# Mutating a minibinder against a Spirochaetota STAS domain protein

The target is a STAS domain-containing protein from an unclassified Spirochaetota bacterium, and the sequence used may be a single domain of it. The site is mostly helical and mixes hydrophobic side chains with small polar and charged ones.

Target sequence: MDKYRYISAVEIKRKGDVVIISLPKYFYIGNIAEIEGAWDKIINNEASVIGFDCDKLEFIDSSAIGTLVKFFNSSVKNNVGMYVFGLRSELQKIFDTTKINRVMSVISKEEFEERFLQ

Starting minibinder, 70 residues: MSKFISEELSKEILKELKKQFEKELEFAGEQGLDKKDYRKFLRKARKVESFDEFFELHSELAKVIEKRAQ

The predicted pose of the binder on its target:
Amino acid sequence: MDKYRYISAVEIKRKGDVVIISLPKYFYIGNIAEIEGAWDKIINNEASVIGFDCDKLEFIDSSAIGTLVKFFNSSVKNNVGMYVFGLRSELQKIFDTTKINRVMSVISKEEFEERFLQ
Amino acid sequence: MSKFISEELSKEILKELKKQFEKELEFAGEQGLDKKDYRKFLRKARKVESFDEFFELHSELAKVIEKRAQ
Repeated sequence: MDKYRYISAVEIKRKGDVVIISLPKYFYIGNIAEIEGAWDKIINNEASVIGFDCDKLEFIDSSAIGTLVKFFNSSVKNNVGMYVFGLRSELQKIFDTTKINRVMSVISKEEFEERFLQ
Repeated sequence: MSKFISEELSKEILKELKKQFEKELEFAGEQGLDKKDYRKFLRKARKVESFDEFFELHSELAKVIEKRAQ
């Protein structure tokens, strides 16, 4: 099997207490454990804000959406602001229909940068 | 300031995720998932009442799809 069909692993950037998790091309049942691992390392450690950068994200399945709900509950428990940004219009539709955008803040990349990365 | 998701909103989200799962299952059927497995997972999805049950169902489906791809 061609491993290059998995284009990238989860990428993590930190600026002070703001952490950005760059989601890969696919976020789905096949890589949820990896993304949960990244979350677990960050959520208890000095983060006041965690942003999911969805610029590379092209596909998300219902299990991954459910996992974002789990992360949101964790963020509230740990008093961490959770944001999703850079979401393409096709995926915004999925967030709308599943109502997950009523739970977590979905904002533009520009807004995230202005609020948290100045 | 963040709040816990209300129980009512959680149930609404789960309901919509189950609908999305059904669409994903329909696509899997178009890609070769056996009719018996399709009907089994559809029946199971309708009985899901929690996010934990939802994750278990999705994981089970993934194993069936992976086994067939091997």

All structures and outcomes here are computer predictions, with binding judged by how a model scores the interface rather than by experiment. Each step mutates the parent, meaning the best binder so far.

1. F4L and F54Y change Phe4, which lies in the binder's opening loop against target Val76, and Phe54 in helix 3, which rests on target Ser62. The pair scores far below the parent. Leu4 adds contact with target Asn73. Tyr54 hydrogen-bonds to target Ser62, while binder His58 shifts its bond to target Ser63. Disturbance around Ser62 may be the cost, but neither mutation is isolated.

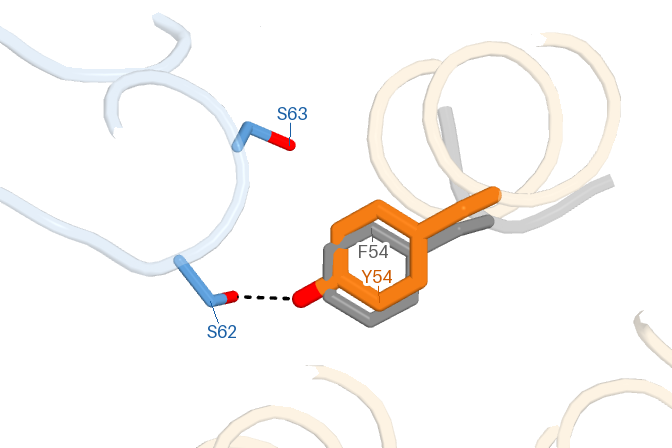
F54Y beside target Ser62 and Ser63, with the old side chain in gray, the new one in orange and target residues in blue. The close-ups each come from a single predicted structure, whose polar contacts are dashed; the text goes by what most predictions agree on, which may be fewer bonds.

2. F51K puts lysine in helix 3 where Phe51 covers target Val69. It scores below the parent. Lys51 still reaches the valine, but a flexible, charged chain probably covers it less well than an aromatic ring.

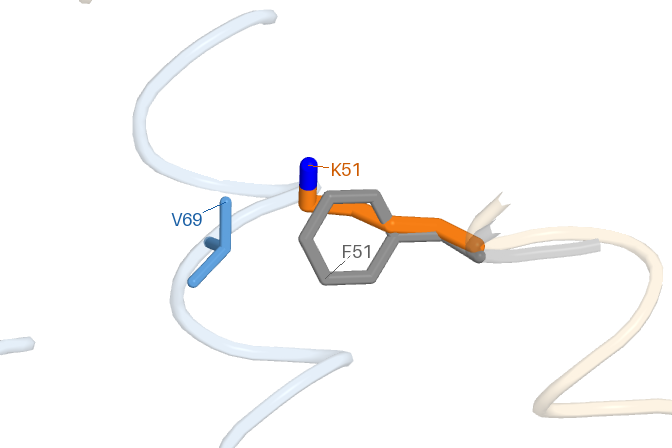
F51K beside target Val69.

3. L17Y enlarges Leu17 of helix 1, which sits among target Ser62, Ile65 and Thr98. The variant scores far below the parent and cannot be placed reliably on the target. Tyrosine may be too bulky or too polar for this space.

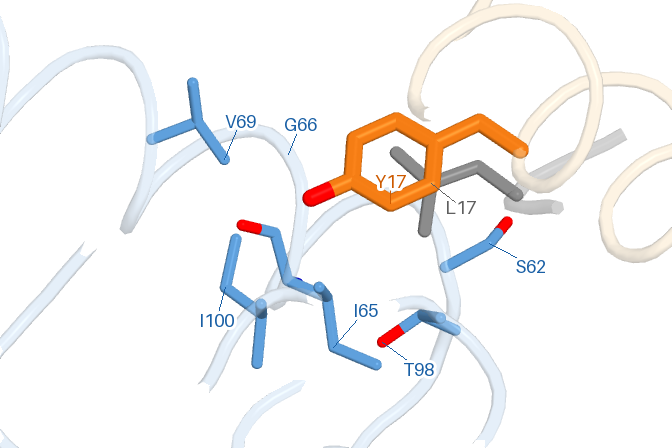
L17Y with target Ser62, Ile65, Thr98 and their neighbours.

4. I13V and E24A shorten two helix 1 residues. Ile13 touches target Lys99 and Val103, while Glu24 lies against target Asp61 and hydrogen-bonds to the backbone and side chain of target Ser62. Together they score far below the parent, with an uncertain binding mode. Lost hydrophobic bulk, lost hydrogen bonds or both could be responsible.

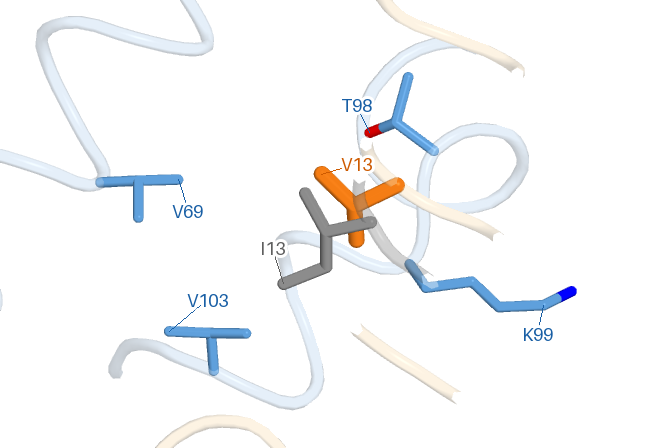
I13V with target Val69, Thr98, Lys99 and Val103.

5. E24R reverses the charge next to target Asp61, and F51L replaces the ring over target Val69. This design scores far below the parent and has no dependable modelled position. Arginine might seem a natural partner for aspartate, but it cannot accept hydrogen bonds as glutamate does. That may matter, although Leu51 could also contribute.

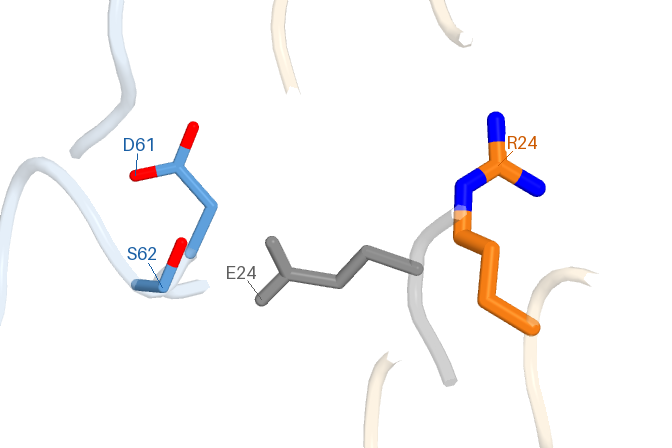
E24R beside target Asp61 and Ser62.

6. E24N and F54Q place neutral amides at two positions that touch target Ser62. The result scores far below the parent, and its contacts are unresolved. Plausibly, losing the carboxylate and the ring together leaves that serine poorly held.

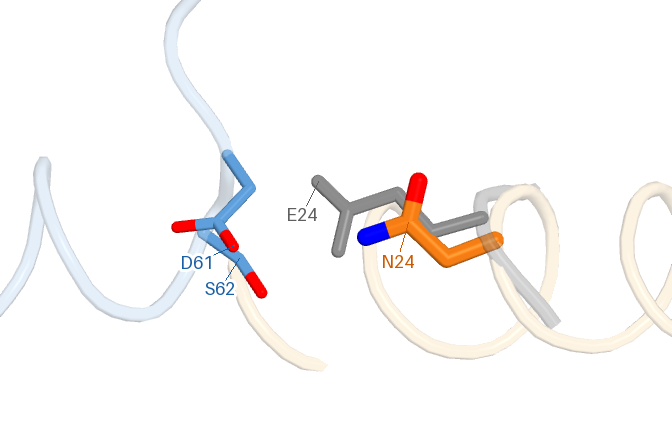
E24N beside target Asp61 and Ser62.

7. F55N replaces Phe55 of helix 3, which lies over target Gly66 and Thr67. It scores about level with the parent and is not kept. Asn55 only grazes that surface, suggesting that the large ring is dispensable.

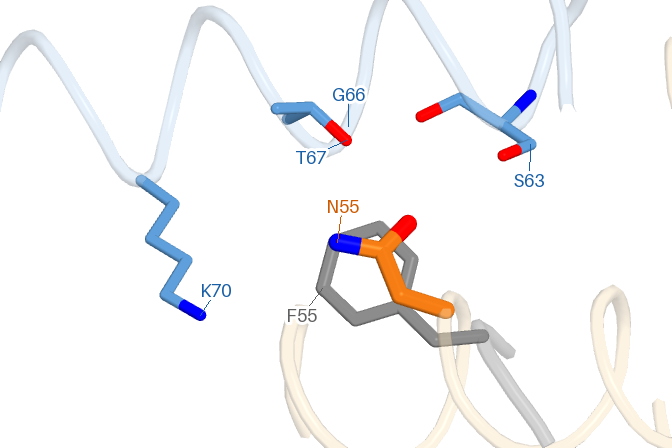
F55N with target Ser63, Gly66, Thr67 and Lys70.

8. K63E reverses the charge of binder Lys63, a helix 3 residue with no lasting target contact. It scores much like the parent, which stays. Glu63 also finds no partner, which probably explains the indifference.

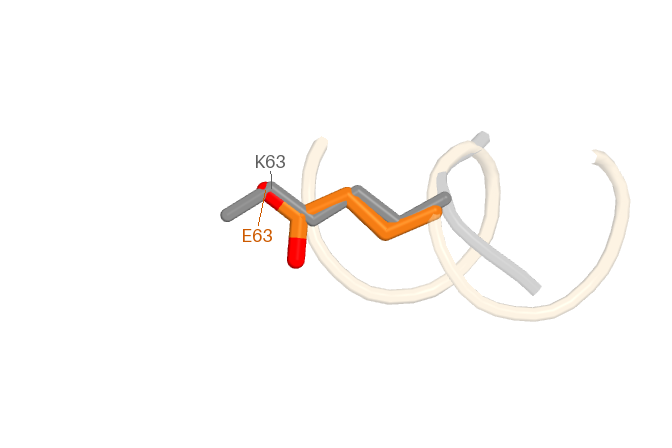
K63E, with no target residue near enough to draw.

9. K3Q changes loop residue Lys3, which brushes target Phe72 and Val76, and E24L removes the carboxylate bonded to target Ser62. The pair scores far below the parent, without a reliable placement. Leucine's side chain cannot hydrogen-bond, making it the likelier cause, though the two are not separated.

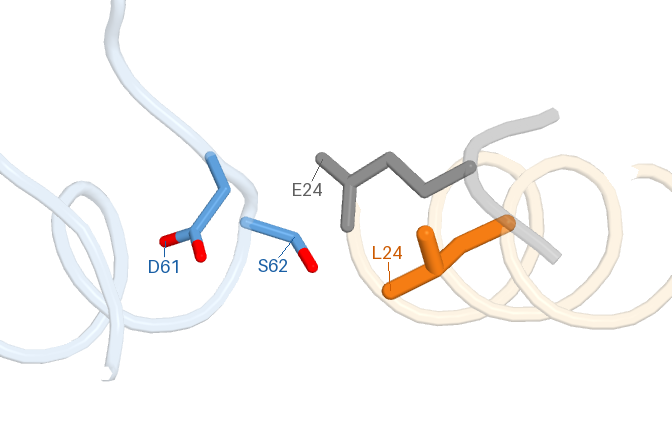
E24L beside target Asp61 and Ser62.

10. E24D keeps the charge but shortens the side chain facing target Asp61 and Ser62. It scores below the parent. Asp24 preserves the hydrogen bonds, yet neither it nor binder Leu17 now fits snugly against Ser62. New contacts from helix 3 do not compensate, so glutamate's reach appears to matter.

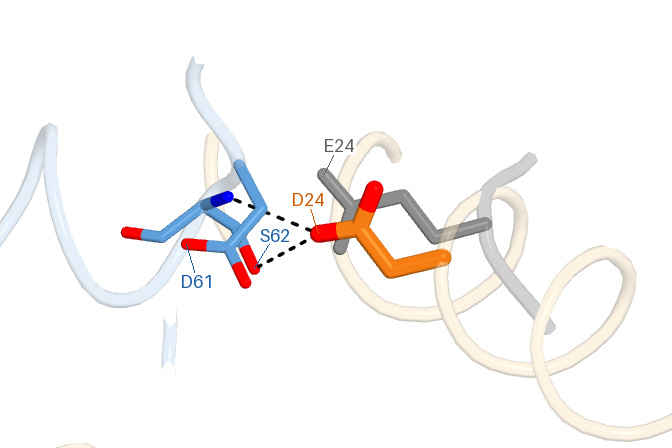
E24D beside target Asp61 and Ser62.

11. I13E introduces an acid where Ile13 meets target Lys99 and Val103. This scores far below the parent, and the binding mode becomes uncertain. Burying a charge beside valine probably costs more than any pairing with the lysine could return.

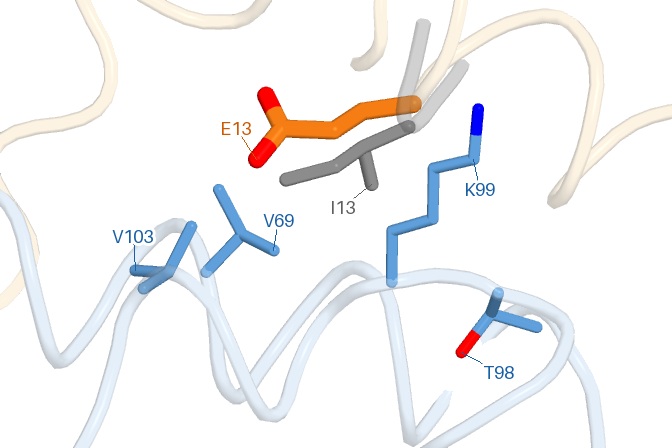
I13E, laid onto the parent's pose, with target Val69, Thr98, Lys99 and Val103.

12. F21N and F54S remove two rings near target Ser62, which Phe21 of helix 1 skims and Phe54 presses against. The design scores far below the parent. Asn21 gains a hydrogen bond to that serine, but Ser54 loses steady contact with the target. The new bond seems a poor substitute for aromatic packing, which may also support the binder's fold.

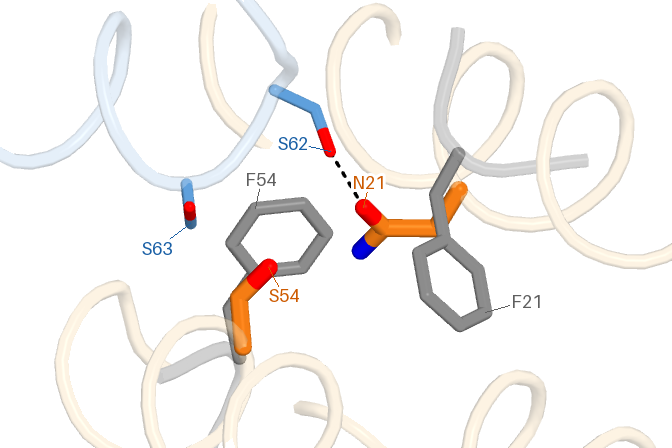
F54S and F21N with target Ser62 and Ser63.

13. S2T alters Ser2, which touches target Val76, and L9K alters Leu9 of helix 1, which contacts target Arg102 and Val103. The variant scores on a par with the parent and is dropped. Thr2 makes only faint contact, Lys9 retains Val103, and binder Glu16 gains a salt bridge to target Lys99. Lysine's hydrocarbon stem may partly stand in for leucine.

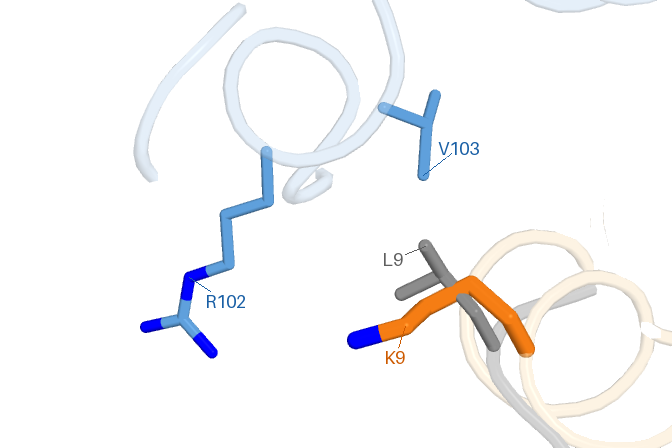
L9K beside target Arg102 and Val103.

14. F4P puts proline in the opening loop, where Phe4 leans on target Val76. It scores above the parent and is carried forward. Pro4 keeps that contact, and binder Ser2 now meets target Phe72. Proline restricts the backbone, so it may hold the loop in a suitable shape.

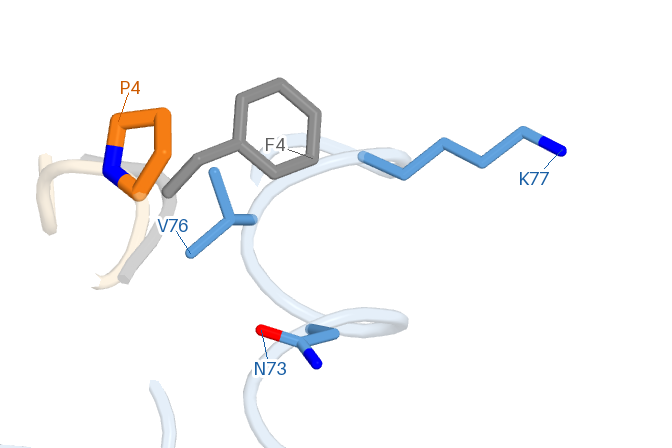
F4P with target Asn73, Val76 and Lys77.

15. H58K replaces His58 of helix 3, which hydrogen-bonds to target Ser62 and rests on target Ser63. It scores below the parent. Lys58 bonds to both serines and reaches target Ile29, so the contacts do not explain the drop.

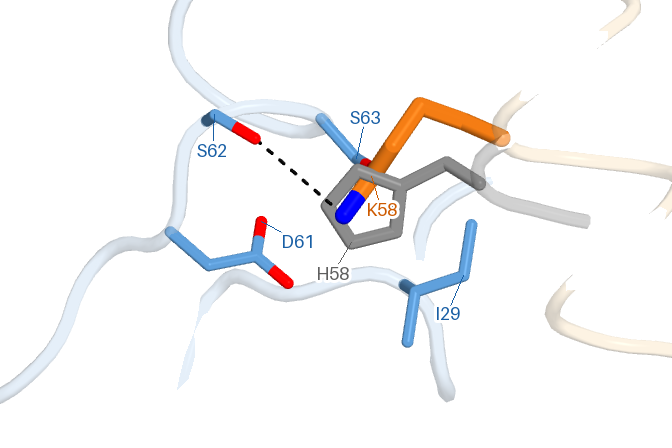
H58K with target Ile29, Asp61, Ser62 and Ser63.

16. L9Q and I13Q put polar side chains in place of Leu9 and Ile13, which together cover target Lys99, Arg102 and Val103. They score far below the parent. Gln9 disengages, while Gln13 touches target Val69 and bonds to the backbone of target Thr98. Neither now covers Val103, and the lost hydrophobic packing is a likely cause.

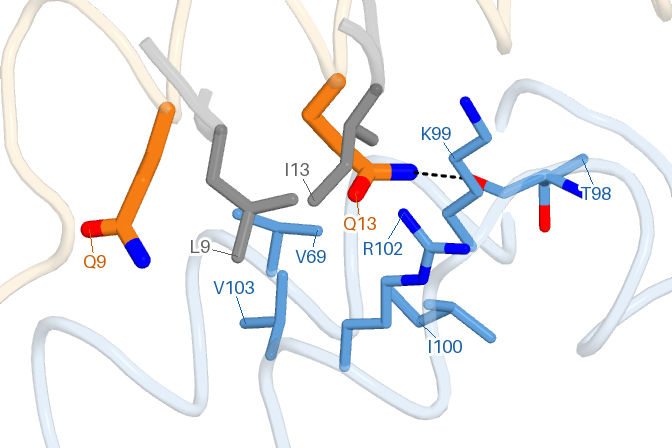
I13Q and L9Q with target Val69, Thr98, Lys99, Ile100, Arg102 and Val103.

17. Q20M changes Gln20 of helix 1, which touches target Ser62, and F55L changes the ring over target Gly66 and Thr67. The pair scores above the parent, and both are kept. Met20 spreads across target Asp61, Ser62, Ile65 and Ile94. Leu55 meets target Gly66 and Lys70, and binder Leu61 gains target Ile29. Methionine's reach to the hydrophobic isoleucines is a plausible benefit, but the gain belongs to the pair.

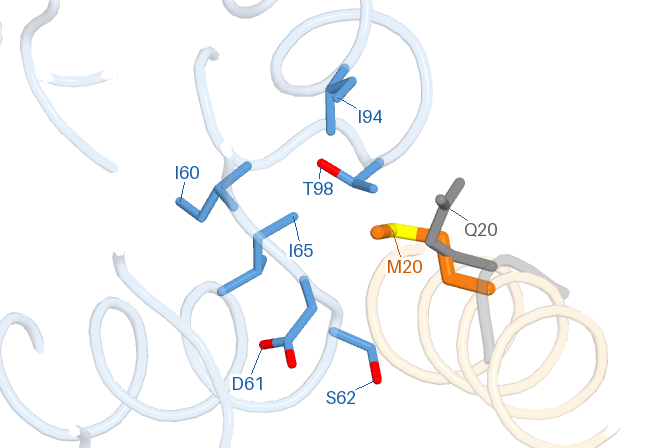
Q20M with target Asp61, Ser62, Ile65, Ile94 and their neighbours.

18. H58R replaces the histidine now bonded to target Ser62 and the backbone of target Ser63, and R68M changes a helix 3 residue with no stable target contact. The design scores above the parent and replaces it. Arg58 keeps the backbone bond, lies against target Ile32, hydrogen-bonds to target Thr67 and forms a salt bridge with target Glu36, despite the nearby positive charge of target Lys70. Binder Ile65 gains target Ile29, while Met68 stays off the interface. Arginine's broad guanidinium group may link partners that lysine missed in step 15, though the parent differs and an effect of R68M cannot be excluded.

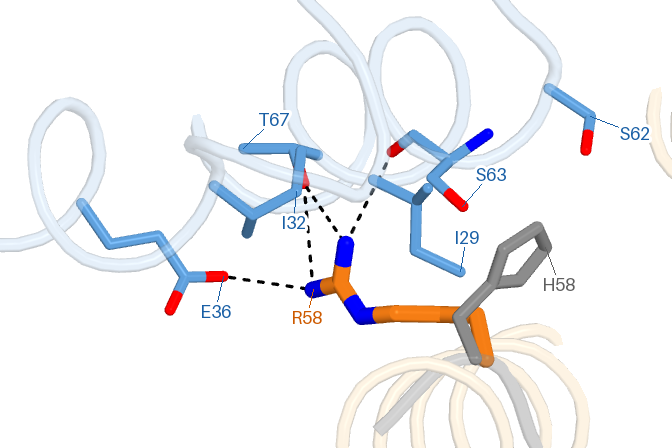
H58R with target Ile29, Ile32, Glu36, Ser62, Ser63 and Thr67.

19. S2N changes Ser2, now against target Phe72, and K67R changes binder Lys67, which has no regular target partner. The variant scores about the same as the parent and is not adopted. Asn2 keeps Phe72 and adds hydrogen bonds to target Ser75 and the backbone of target Val80. These may merely replace bonds to water. Arg67 remains unengaged.

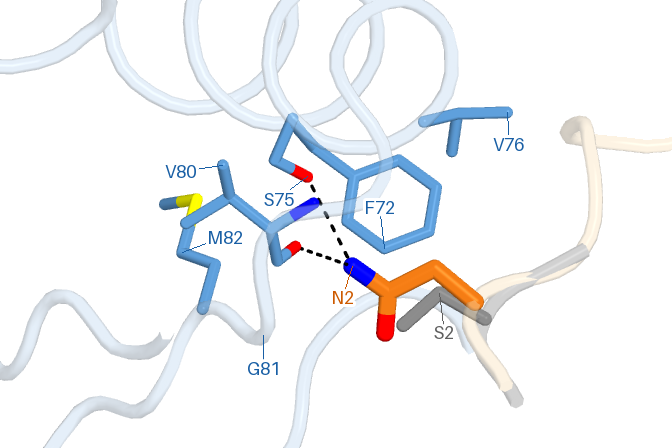
S2N with target Phe72, Ser75, Val76, Val80 and their neighbours.

The best design overall comes from step 18 and carries F4P, Q20M, F55L, H58R and R68M. It scores far above the starting design, and its interface is predicted with confidence.

Final sequence: MSKPISEELSKEILKELKKMFEKELEFAGEQGLDKKDYRKFLRKARKVESFDEFLELRSELAKVIEKMAQ

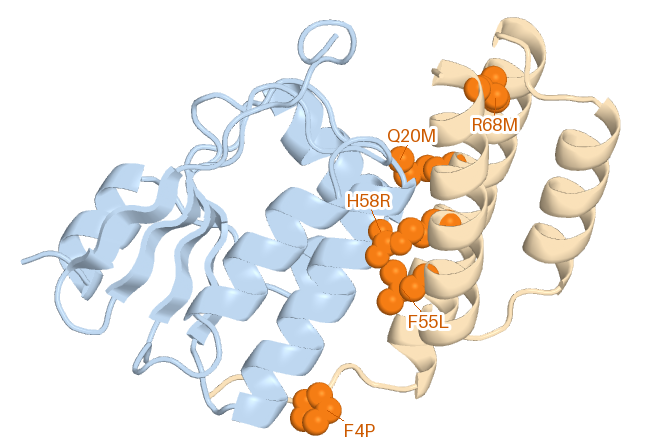
The final complex, with the target in pale blue, the binder in pale orange and side chains that differ from the start as orange spheres.

For this target, the predictions favor a hydrophobic face on binder helix 1: Ile13 against target Lys99 and Ile100, Leu17 against target Ser62 and Ile65, and Met20 extending to target Ile94. At the end of that face they favor Glu24, hydrogen-bonded to target Ser62 despite the neighbouring target Asp61. On helix 3 they favor Phe51 over target Val69, Phe54 beside target Ser62, and Arg58 reaching target Glu36 and Thr67, while position 55 needs no ring. Proline suits loop position 4. The support for Met20, Phe54 and Arg58 comes only from paired mutations.

The predictions argue against an acid at binder position 13, glutamines at both 9 and 13, tyrosine at 17, lysine at 51 or 58, and replacing Glu24, even with aspartate. Extra hydrogen bonds do not reliably improve predicted binding, especially when they come at the expense of hydrophobic packing.